A phenylalanine lies on one of the strands of an HTH merR-type domain-containing protein, with aliphatic side chains, an arginine and an aspartate for neighbors. That mix of oily and charged surface is the site for a helical minibinder of 87 residues.

The target sequence is: MYTIGQVAKFLGVSRDTLKFYEEKELVKPKQNIENGYRKYNRFDIYDITTVNFYREMDIEIKKIQELRKSKSIEGIKSILEEKEQEVLEEIEYKKLLLKKLQIVKEDCEKIKQFLGEYTVKEMKPLEIKGEIEHFTAYDEYETLKENTDSLKKAVTLTSLRRVIRFNDEGILEDKFIIVRKVADFHQEIEGEILSHPKCMYTVIEDGRWSTGGKNTDHNVEASLRKAAIENGYELLGLAYINLLLTTYEDGLERVFLEMYVPIK

The starting binder is: MERIRRLFRLLREAAEEAERDGESPRDQQGIRALLLVLNAADRESVREIMRQVARIFSQLPVNSTSPNISKIRDLISRAFWILFRYL

Predicted complex (target, then binder):
């Protein structure tokens, strides 16, 4: 016969855990007639050890209660298979999270290297999923917003681009499209592919945010023409803008955008 | 969601200022349409509000010299980014 303190020490569990198991009817120690203190026998220890065995596999207390009542070997296997599938799903989510972290780290390096600088880069292939005013894009968002975890996964997989078309006189079109990177998926491509092998590339800071961000030059197309002339590039009259990062430095909101400007 | 609601409030305030300042007749139609959508925001999903705002955005002049119209386009653009970035 053992006290609650002895059992807790022997099995490496807290006294509160043992009281919780008793409350959940997973163990029923007898009480000492003289003092009312709990007495644990060898069968009580077996019961606690069995509960611990399943808890180490993250099996819910409610499922353990079901196992204790009347579960066959096949029922036990089914509970374990359910947990296995749950763990597999967690692994896949963590892989997506890791990829997102790596992408954001790369975006930080883009800002450090290209803020206010121009270079030549390829705009790698993007699948167009739709324009922002198309109900298809809103339908996908509406379907996912009922589950916050699913919405986070969907947002990680798609992104937004601002598309500006212009000529020598000014801006002709300014719209937003929904895209996903072709290289990030092994799924079949259903939509139009957007790619440009040669672009003038830069990172800019958008300063129009009322919370103290820096002002951005309102005449974006004139700035692009100036940079093209200075570097000898011939513009195709298109610009693609993506949001890289928002930071808060000393209480100042700063927004960093990348621009791909197709050239000949 | 609190950031998108803040932007809706800022956008409503900008549209109200544009209405008071008196824009061209064409721009006034867009401003009034925007105010109608935003004043109904409590009765509609964020998705439906943004769909209607997106249609208004496509019809506002991209080359306007009006500071009010430029501010409205900027606020709508920020709402689009927040909707798809989740900051």
């Amino acid at each position: 016969m053992y006290t609650i303190g002895q059992v807790a020490k022997f099995l490496g569990v807290s006294r509160d855990t043992l009281k919780f198991y008793e409350e959940k009817e997973l163990v029923k120690p007898k009480q000492n007639i003289e003092n009312g203190y709990r007495k644990y026998n060898r069968f009580d220890i077996y019961d606690i050890t069995t509960v611990n065995f399943y808890r180490e596999m993250d099996i819910e207390i409610k499922k353990i209660q079901e196992l204790r009542k009347s579960k066959s070997i096949e029922g036990i296997k089914s509970i374990l298979e359910e947990k296995e599938q749950e763990v597999l799903e967690e692994i896949e989510y963590k892989k997506l999270l890791l990829k997102k972290l790596q992408i954001v780290k790369e975006d930080c390096e883009k800002i450090k290297q290209f803020l206010g600088e121009y270079t030549v880069k390829e705009m790698k292939p993007l699948e167009i999923k739709g324009e922002i005013e198309h109900f298809t894009a809103y339908d996908e968002y509406e379907t996912l917003k009922e589950n916050t975890d699913s919405l986070k996964k969907a947002v990680t997989l798609t992104s937004l681009r601002r598309v500006i078309r212009f000529n020598d006189e000014g801006i002709l079109e300014d719209k937003f499209i929904i895209v996903r990177k072709v290289a990030d998926f092994h799924q079949e491509i259903e939509g139009e592919i957007l790619s440009h092998p040669k672009c003038m590339y830069t990172v800019i800071e958008d300063g129009r945010w009322s919370t103290g961000g820096k002002n951005t030059d309102h005449n974006v197309e004139a700035s692009l023409r100036k940079a093209a002339i200075e570097n000898g590039y011939e513009l195709l009259g298109l610009a693609y803008i993506n949001l890289l990062l928002t930071t808060y430095e000393d209480g100042l909101e700063r927004v960093f955008l990348e621009m791909y400007v197709p050239i000949k | 969601m609190e950031r998108i609601r803040r932007l809706f409030r800022l956008l409503r305030e900008a549209a109200e200022e544009a209405e008071r300042d008196g824009e061209s007749p064409r721009d006034q139609q867009g401003i009034r349409a925007l105010l109608l959508v935003l004043n109904a925001a409590d009765r509609e999903s964020v998705r439906e509000i943004m769909r209607q705002v997106a249609r208004i955005f496509s019809q506002l002049p991209v080359n306007s010299t009006s500071p009010n119209i430029s501010k409205i386009r900027d606020l709508i653009s920020r709402a689009f980014w927040i909707l798809f970035r989740y900051l």

Every structure and outcome here is computed rather than measured, with the effect of each change inferred from a modelled complex.

The phenylalanine is target F176, and the binder's F57, S77, F80 and W81 gather around it. Binder helix 3 runs past target E133 and Y138, while helix 4 reaches target L160, W209 and L243. Each variant is built on, and compared with, the best design so far, called the template.

## Helices 3 and 4

Would F57T+S58M+D74E+L83M disrupt binding to the target? Yes, predicted binding falls sharply.

Binder F57 rests on target F176, and L83 on target Y138. Neither replacement holds its contact, and M58 only grazes target E133, as the serine did. E74 forms a salt bridge with target R162 but sits near the like-charged D206, and binder R73 loses its bridge to target D174. Lost hydrophobic packing is a plausible cause, though no single replacement can be blamed.

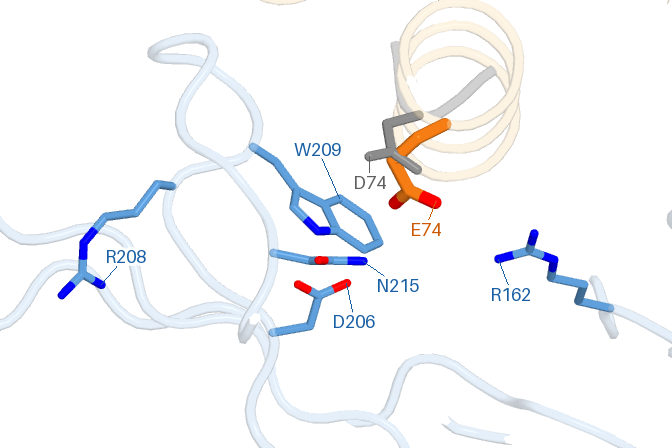
D74E near target R162 and D206, with the old side chain in gray, the new one in orange and target residues in blue. Throughout, dashed lines are the polar contacts of just the one model drawn; the description keeps to bonds found in a majority of the models.

## Position 62 and the C-terminal end

Which direction does binding move with V62T+R78G+W81L+L87I? Far downward, in the prediction.

The complex no longer has a reliable modelled arrangement, so only the old contacts can be read. Binder V62 lies against target I171 and D174, R78 against W209, and W81 across a patch including L160, F176, I241 and L243. Shrinking both helix 4 side chains, one to a helix-weakening glycine, may remove too much support.

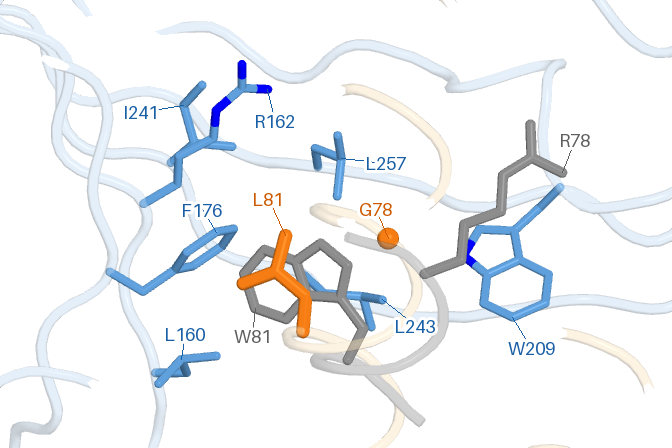
W81L and R78G, shown with target L160, F176, W209 and L243.

## The last residue

Would L87I alone be a gain or a loss? Neither, as modelled.

Binder L87 has no lasting partner, and isoleucine merely brushes target Y141. This swap between similar side chains is therefore unlikely to explain the previous collapse by itself.

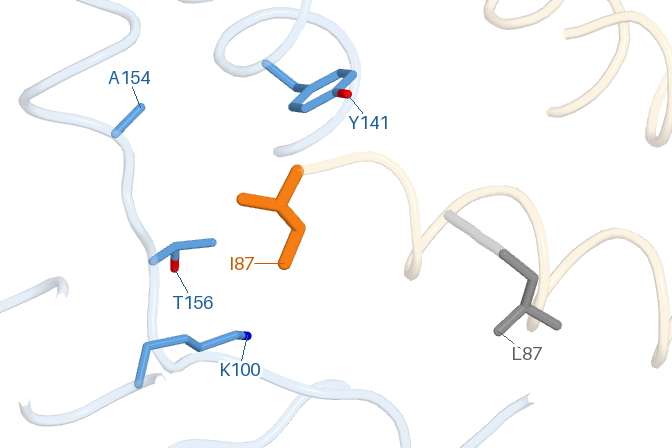
L87I near target Y141, with the old binder laid onto the new pose.

## From helix 3 to helix 4

Should R47P+F57Y+V62L+S70H be avoided? No, it boosts predicted binding and becomes the template.

Binder P47 leans on target Y138, as the arginine did. Y57 stays on target F176 and adds hydrogen bonds to R162 and D174, a natural use for a hydroxyl where oily surface meets charge. In the loop, L62 covers target I171 and L172 instead of I171 and D174. H70 meets target H218, where the serine had no regular contact. The unchanged binder R51 also engages target E133, the F135 backbone and D139. Any of these could contribute to the gain.

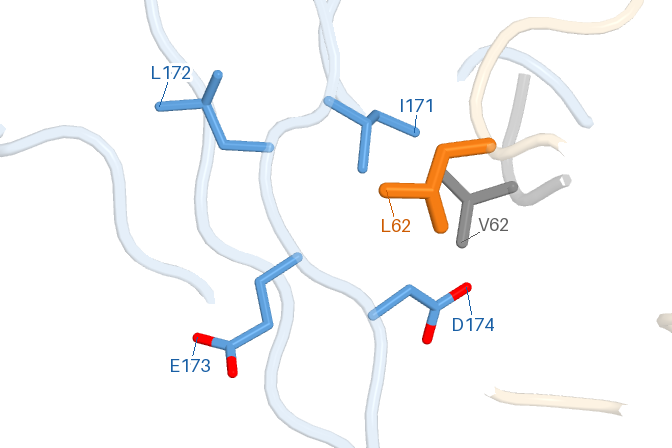
V62L beside target I171, L172, E173 and D174.

## Position 84

Would F84N disrupt binding? No, computed binding looks undisturbed.

Binder F84, in helix 4, touches target I132, F135, L160 and I178. Asparagine keeps L160, adds S159 and hydrogen-bonds to the L160 backbone, while binder L87 also settles on L160. These contacts may make up for the missing ring. The template stays.

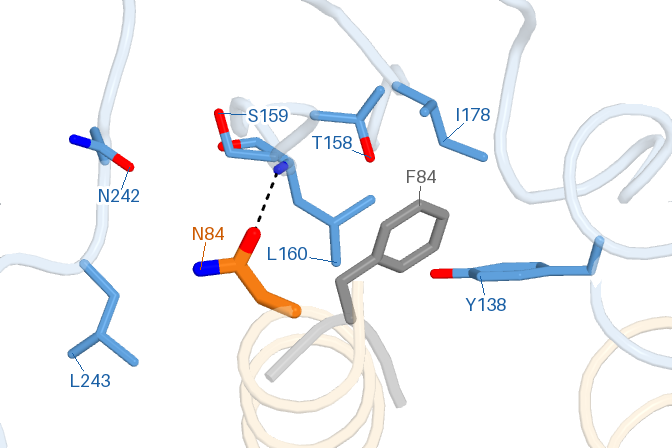
F84N next to target S159, L160 and I178.

## Position 54

Which way does binding move with A54G? Nowhere; the prediction stays flat.

The methyl group of binder A54, in helix 3, sits against target I132 and E133. Glycine gives up that contact at no apparent cost, which suggests it contributes little.

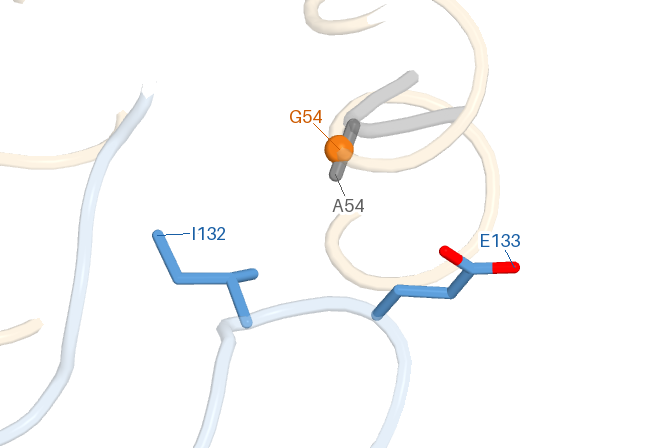
A54G opposite target I132 and E133.

## Position 81

Is W81M a gain or a loss? The modelled answer is neither.

Methionine keeps the binder tryptophan's contacts with target I241, N242 and L243, gives up L160, R161 and F176, and adds R162. A long, flexible, nonpolar side chain apparently covers enough of this patch to stand in for the ring.

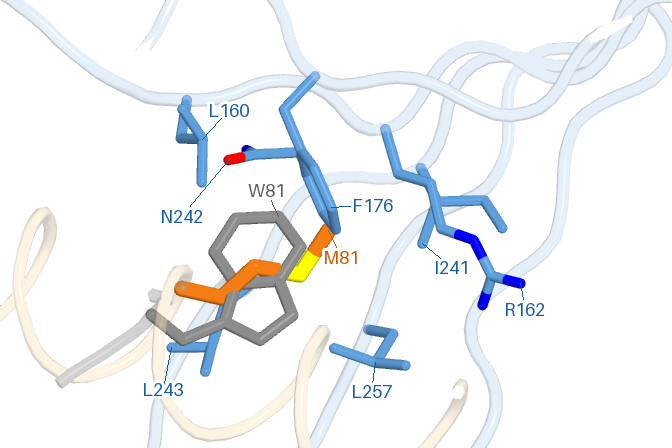
W81M among target R162, F176, I241 and L243.

## Positions 51, 54, 62 and 85

Should R51Y+A54N+L62I+R85K be avoided? Yes, predicted binding drops.

Binder R51 contacts target E133, hydrogen-bonds to the F135 backbone and pairs with D139; tyrosine does none of this. N54 touches target I132 but not E133, and I62 trades target L172 for E173 and D174. Binder Y57 also loses its hydrogen bonds to target R162 and D174. K85 stays on target L243 and gains backbone hydrogen bonds and a salt bridge to D107, evidently not enough to compensate. The broken polar contacts around helix 3 are suspects, but the replacements cannot be separated.

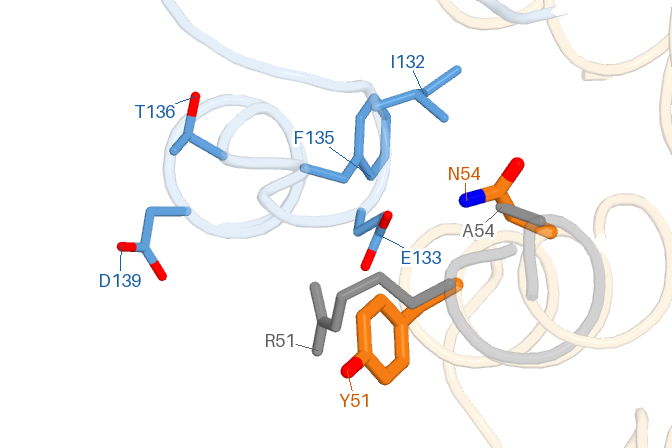
R51Y and A54N facing target I132, E133, F135 and D139.

## Glutamate at 54

Would A54E disrupt binding? Yes, and the predicted loss is large.

The glutamate keeps alanine's contacts with target I132 and E133 and even hydrogen-bonds to the E133 backbone. But the binder shifts, and its R51 loses hold of target E133 and F135. Since glycine is tolerated here, the likely problem is added bulk, negative charge beside E133, or both.

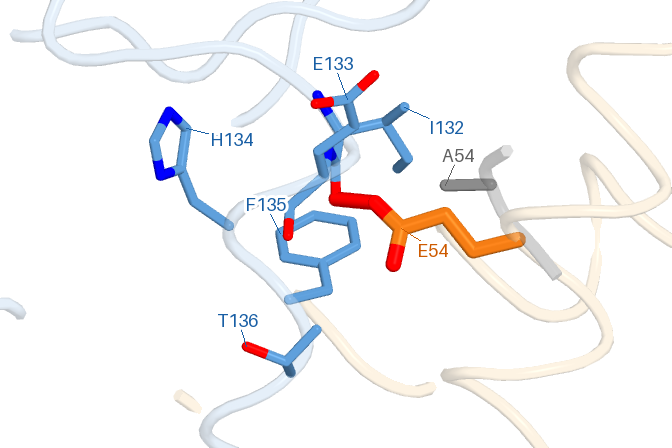
A54E against target I132, E133 and F135.

## Positions 3, 62, 74 and 81

Where does binding go with R3K+L62H+D74W+W81T? Steeply downward, according to the model.

No dependable pose emerges. In the template, binder R3 pairs with target E253, L62 covers I171 and L172, D74 sits near D206, and W81 spans the patch around L243. This variant puts polar side chains on two hydrophobic contacts and adds a bulky ring at 74. Threonine may be too short to do what methionine does at 81, but it is not tested alone.

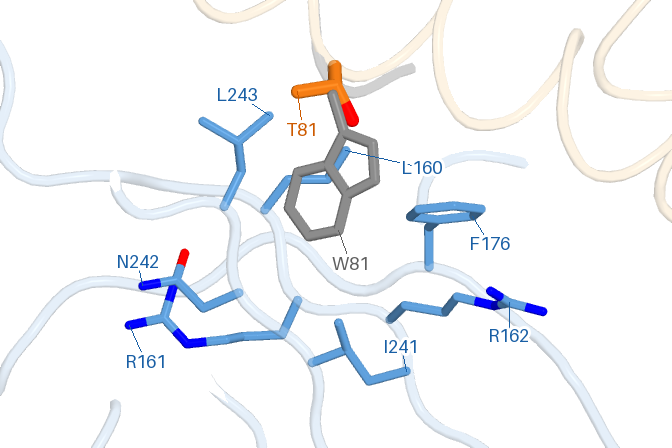
W81T with target L160, F176, I241 and L243.

## Lysine at 3

Would R3K by itself be a gain or a loss? It is predicted to be neither.

Binder R3, in helix 1, forms a salt bridge with target E253, whereas lysine hydrogen-bonds to target Y248. The exchange looks even, which points toward the other replacements in the preceding variant.

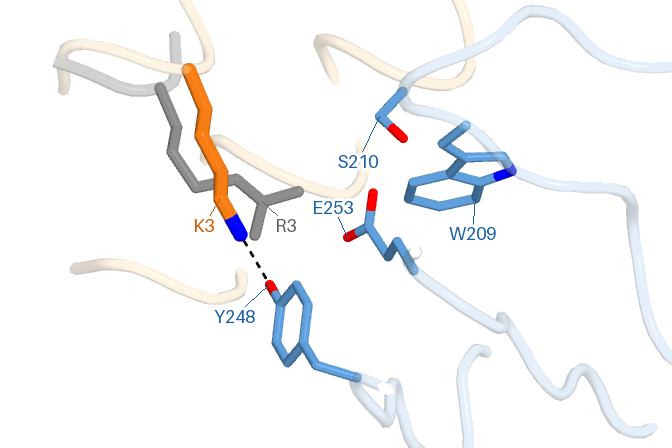
R3K near target Y248 and E253.

## Position 63

Should N63E be avoided? Yes, computed binding weakens.

Binder N63, in the loop, hydrogen-bonds to the backbone of target I171. Glutamate makes no stable contact, and binder L62 and Y57 slip off target L172 and D174, respectively. Unlike the amide, a carboxylate cannot donate a hydrogen bond, and it may also be unwelcome near the target's acidic E173 and D174.

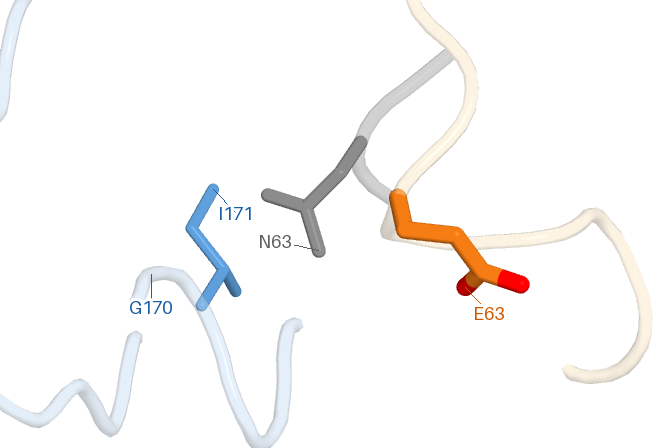
N63E beside target G170 and I171.

## Serine at 3

Would R3S disrupt binding? No, it looks unchanged in the model.

Serine loses the binder's salt bridge to target E253 and finds no new partner. Together with R3K, this suggests the bridge is dispensable, as solvent-exposed ion pairs often are.

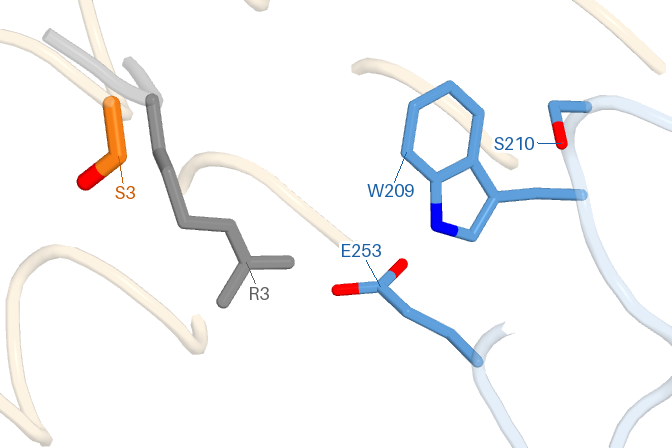
R3S with target W209, S210 and E253.

## Position 80

Which direction does binding move with F80I? Upward in the prediction, making this the new template.

Binder F80, in helix 4, touches target I132 and F176, while isoleucine keeps only F176. Binder M50 now reaches target I132, S58 hydrogen-bonds to E133, and R3 meets S210. Binder R73 also no longer crowds the like-charged target R162. The smaller side chain may let its neighbors seat better, and this time the gain belongs to a single replacement.

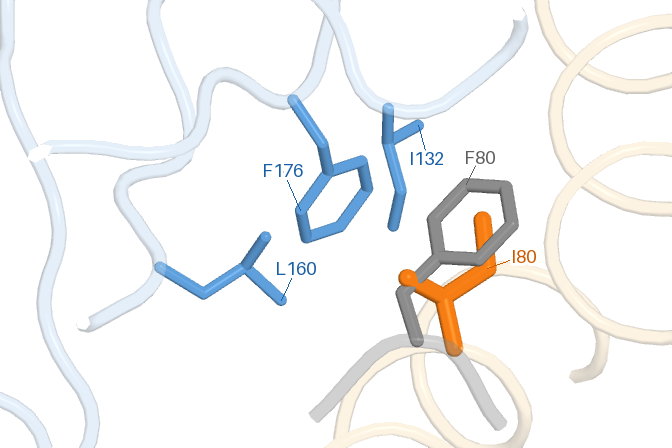
F80I among target I132, L160 and F176.

## Position 73

Would R73A be a gain or a loss? A predicted loss.

Alanine removes the salt bridge from binder helix 4 to target D174, and binder W81 and I82 both leave target W209. Unlike the bridge at position 3, this one adjoins the central packing and may help hold the helix in register.

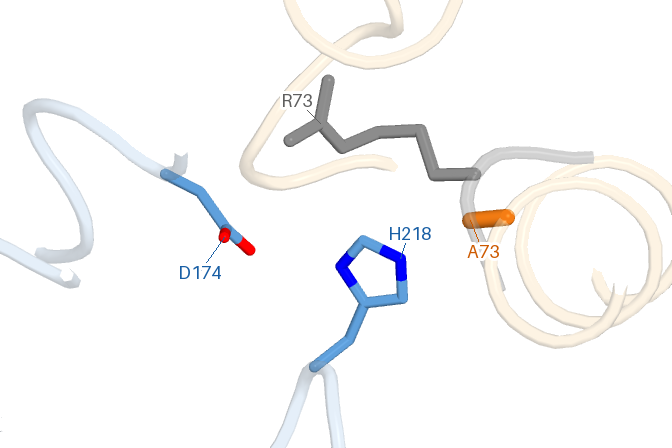
R73A near target D174 and H218.

## What this target asks of a binder

The best design carries R47P+F57Y+V62L+S70H+F80I. It is predicted to bind better than the start, with a confidently modelled interface.

Its sequence is: MERIRRLFRLLREAAEEAERDGESPRDQQGIRALLLVLNAADRESVPEIMRQVARIYSQLPLNSTSPNIHKIRDLISRAIWILFRYL

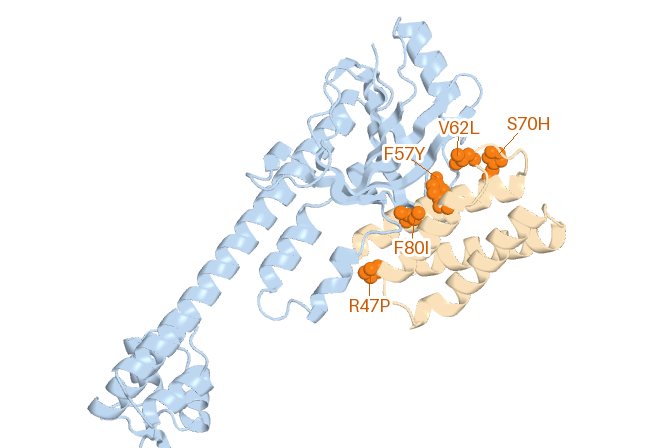
The final complex, with the target in pale blue, the binder in pale orange and side chains that differ from the start as orange spheres.

The predictions favor a nonpolar center around target F176, I241 and L243: isoleucine over phenylalanine at binder 80, and tryptophan or methionine at 81. Tyrosine at 57 and leucine at 62 suit their surroundings, though their support comes from a combined change.

Around that center, they favor binder R73 paired with target D174, N63 on the I171 backbone, and probably R51 reaching D139. Position 54 does best with alanine or glycine, while 3, 84 and 87 tolerate the single replacements tried. The models argue against glutamate at 54 or 63 and against removing the arginine at 73. More tentatively, they disfavor threonine at 57 and shorter side chains such as leucine or threonine at 81.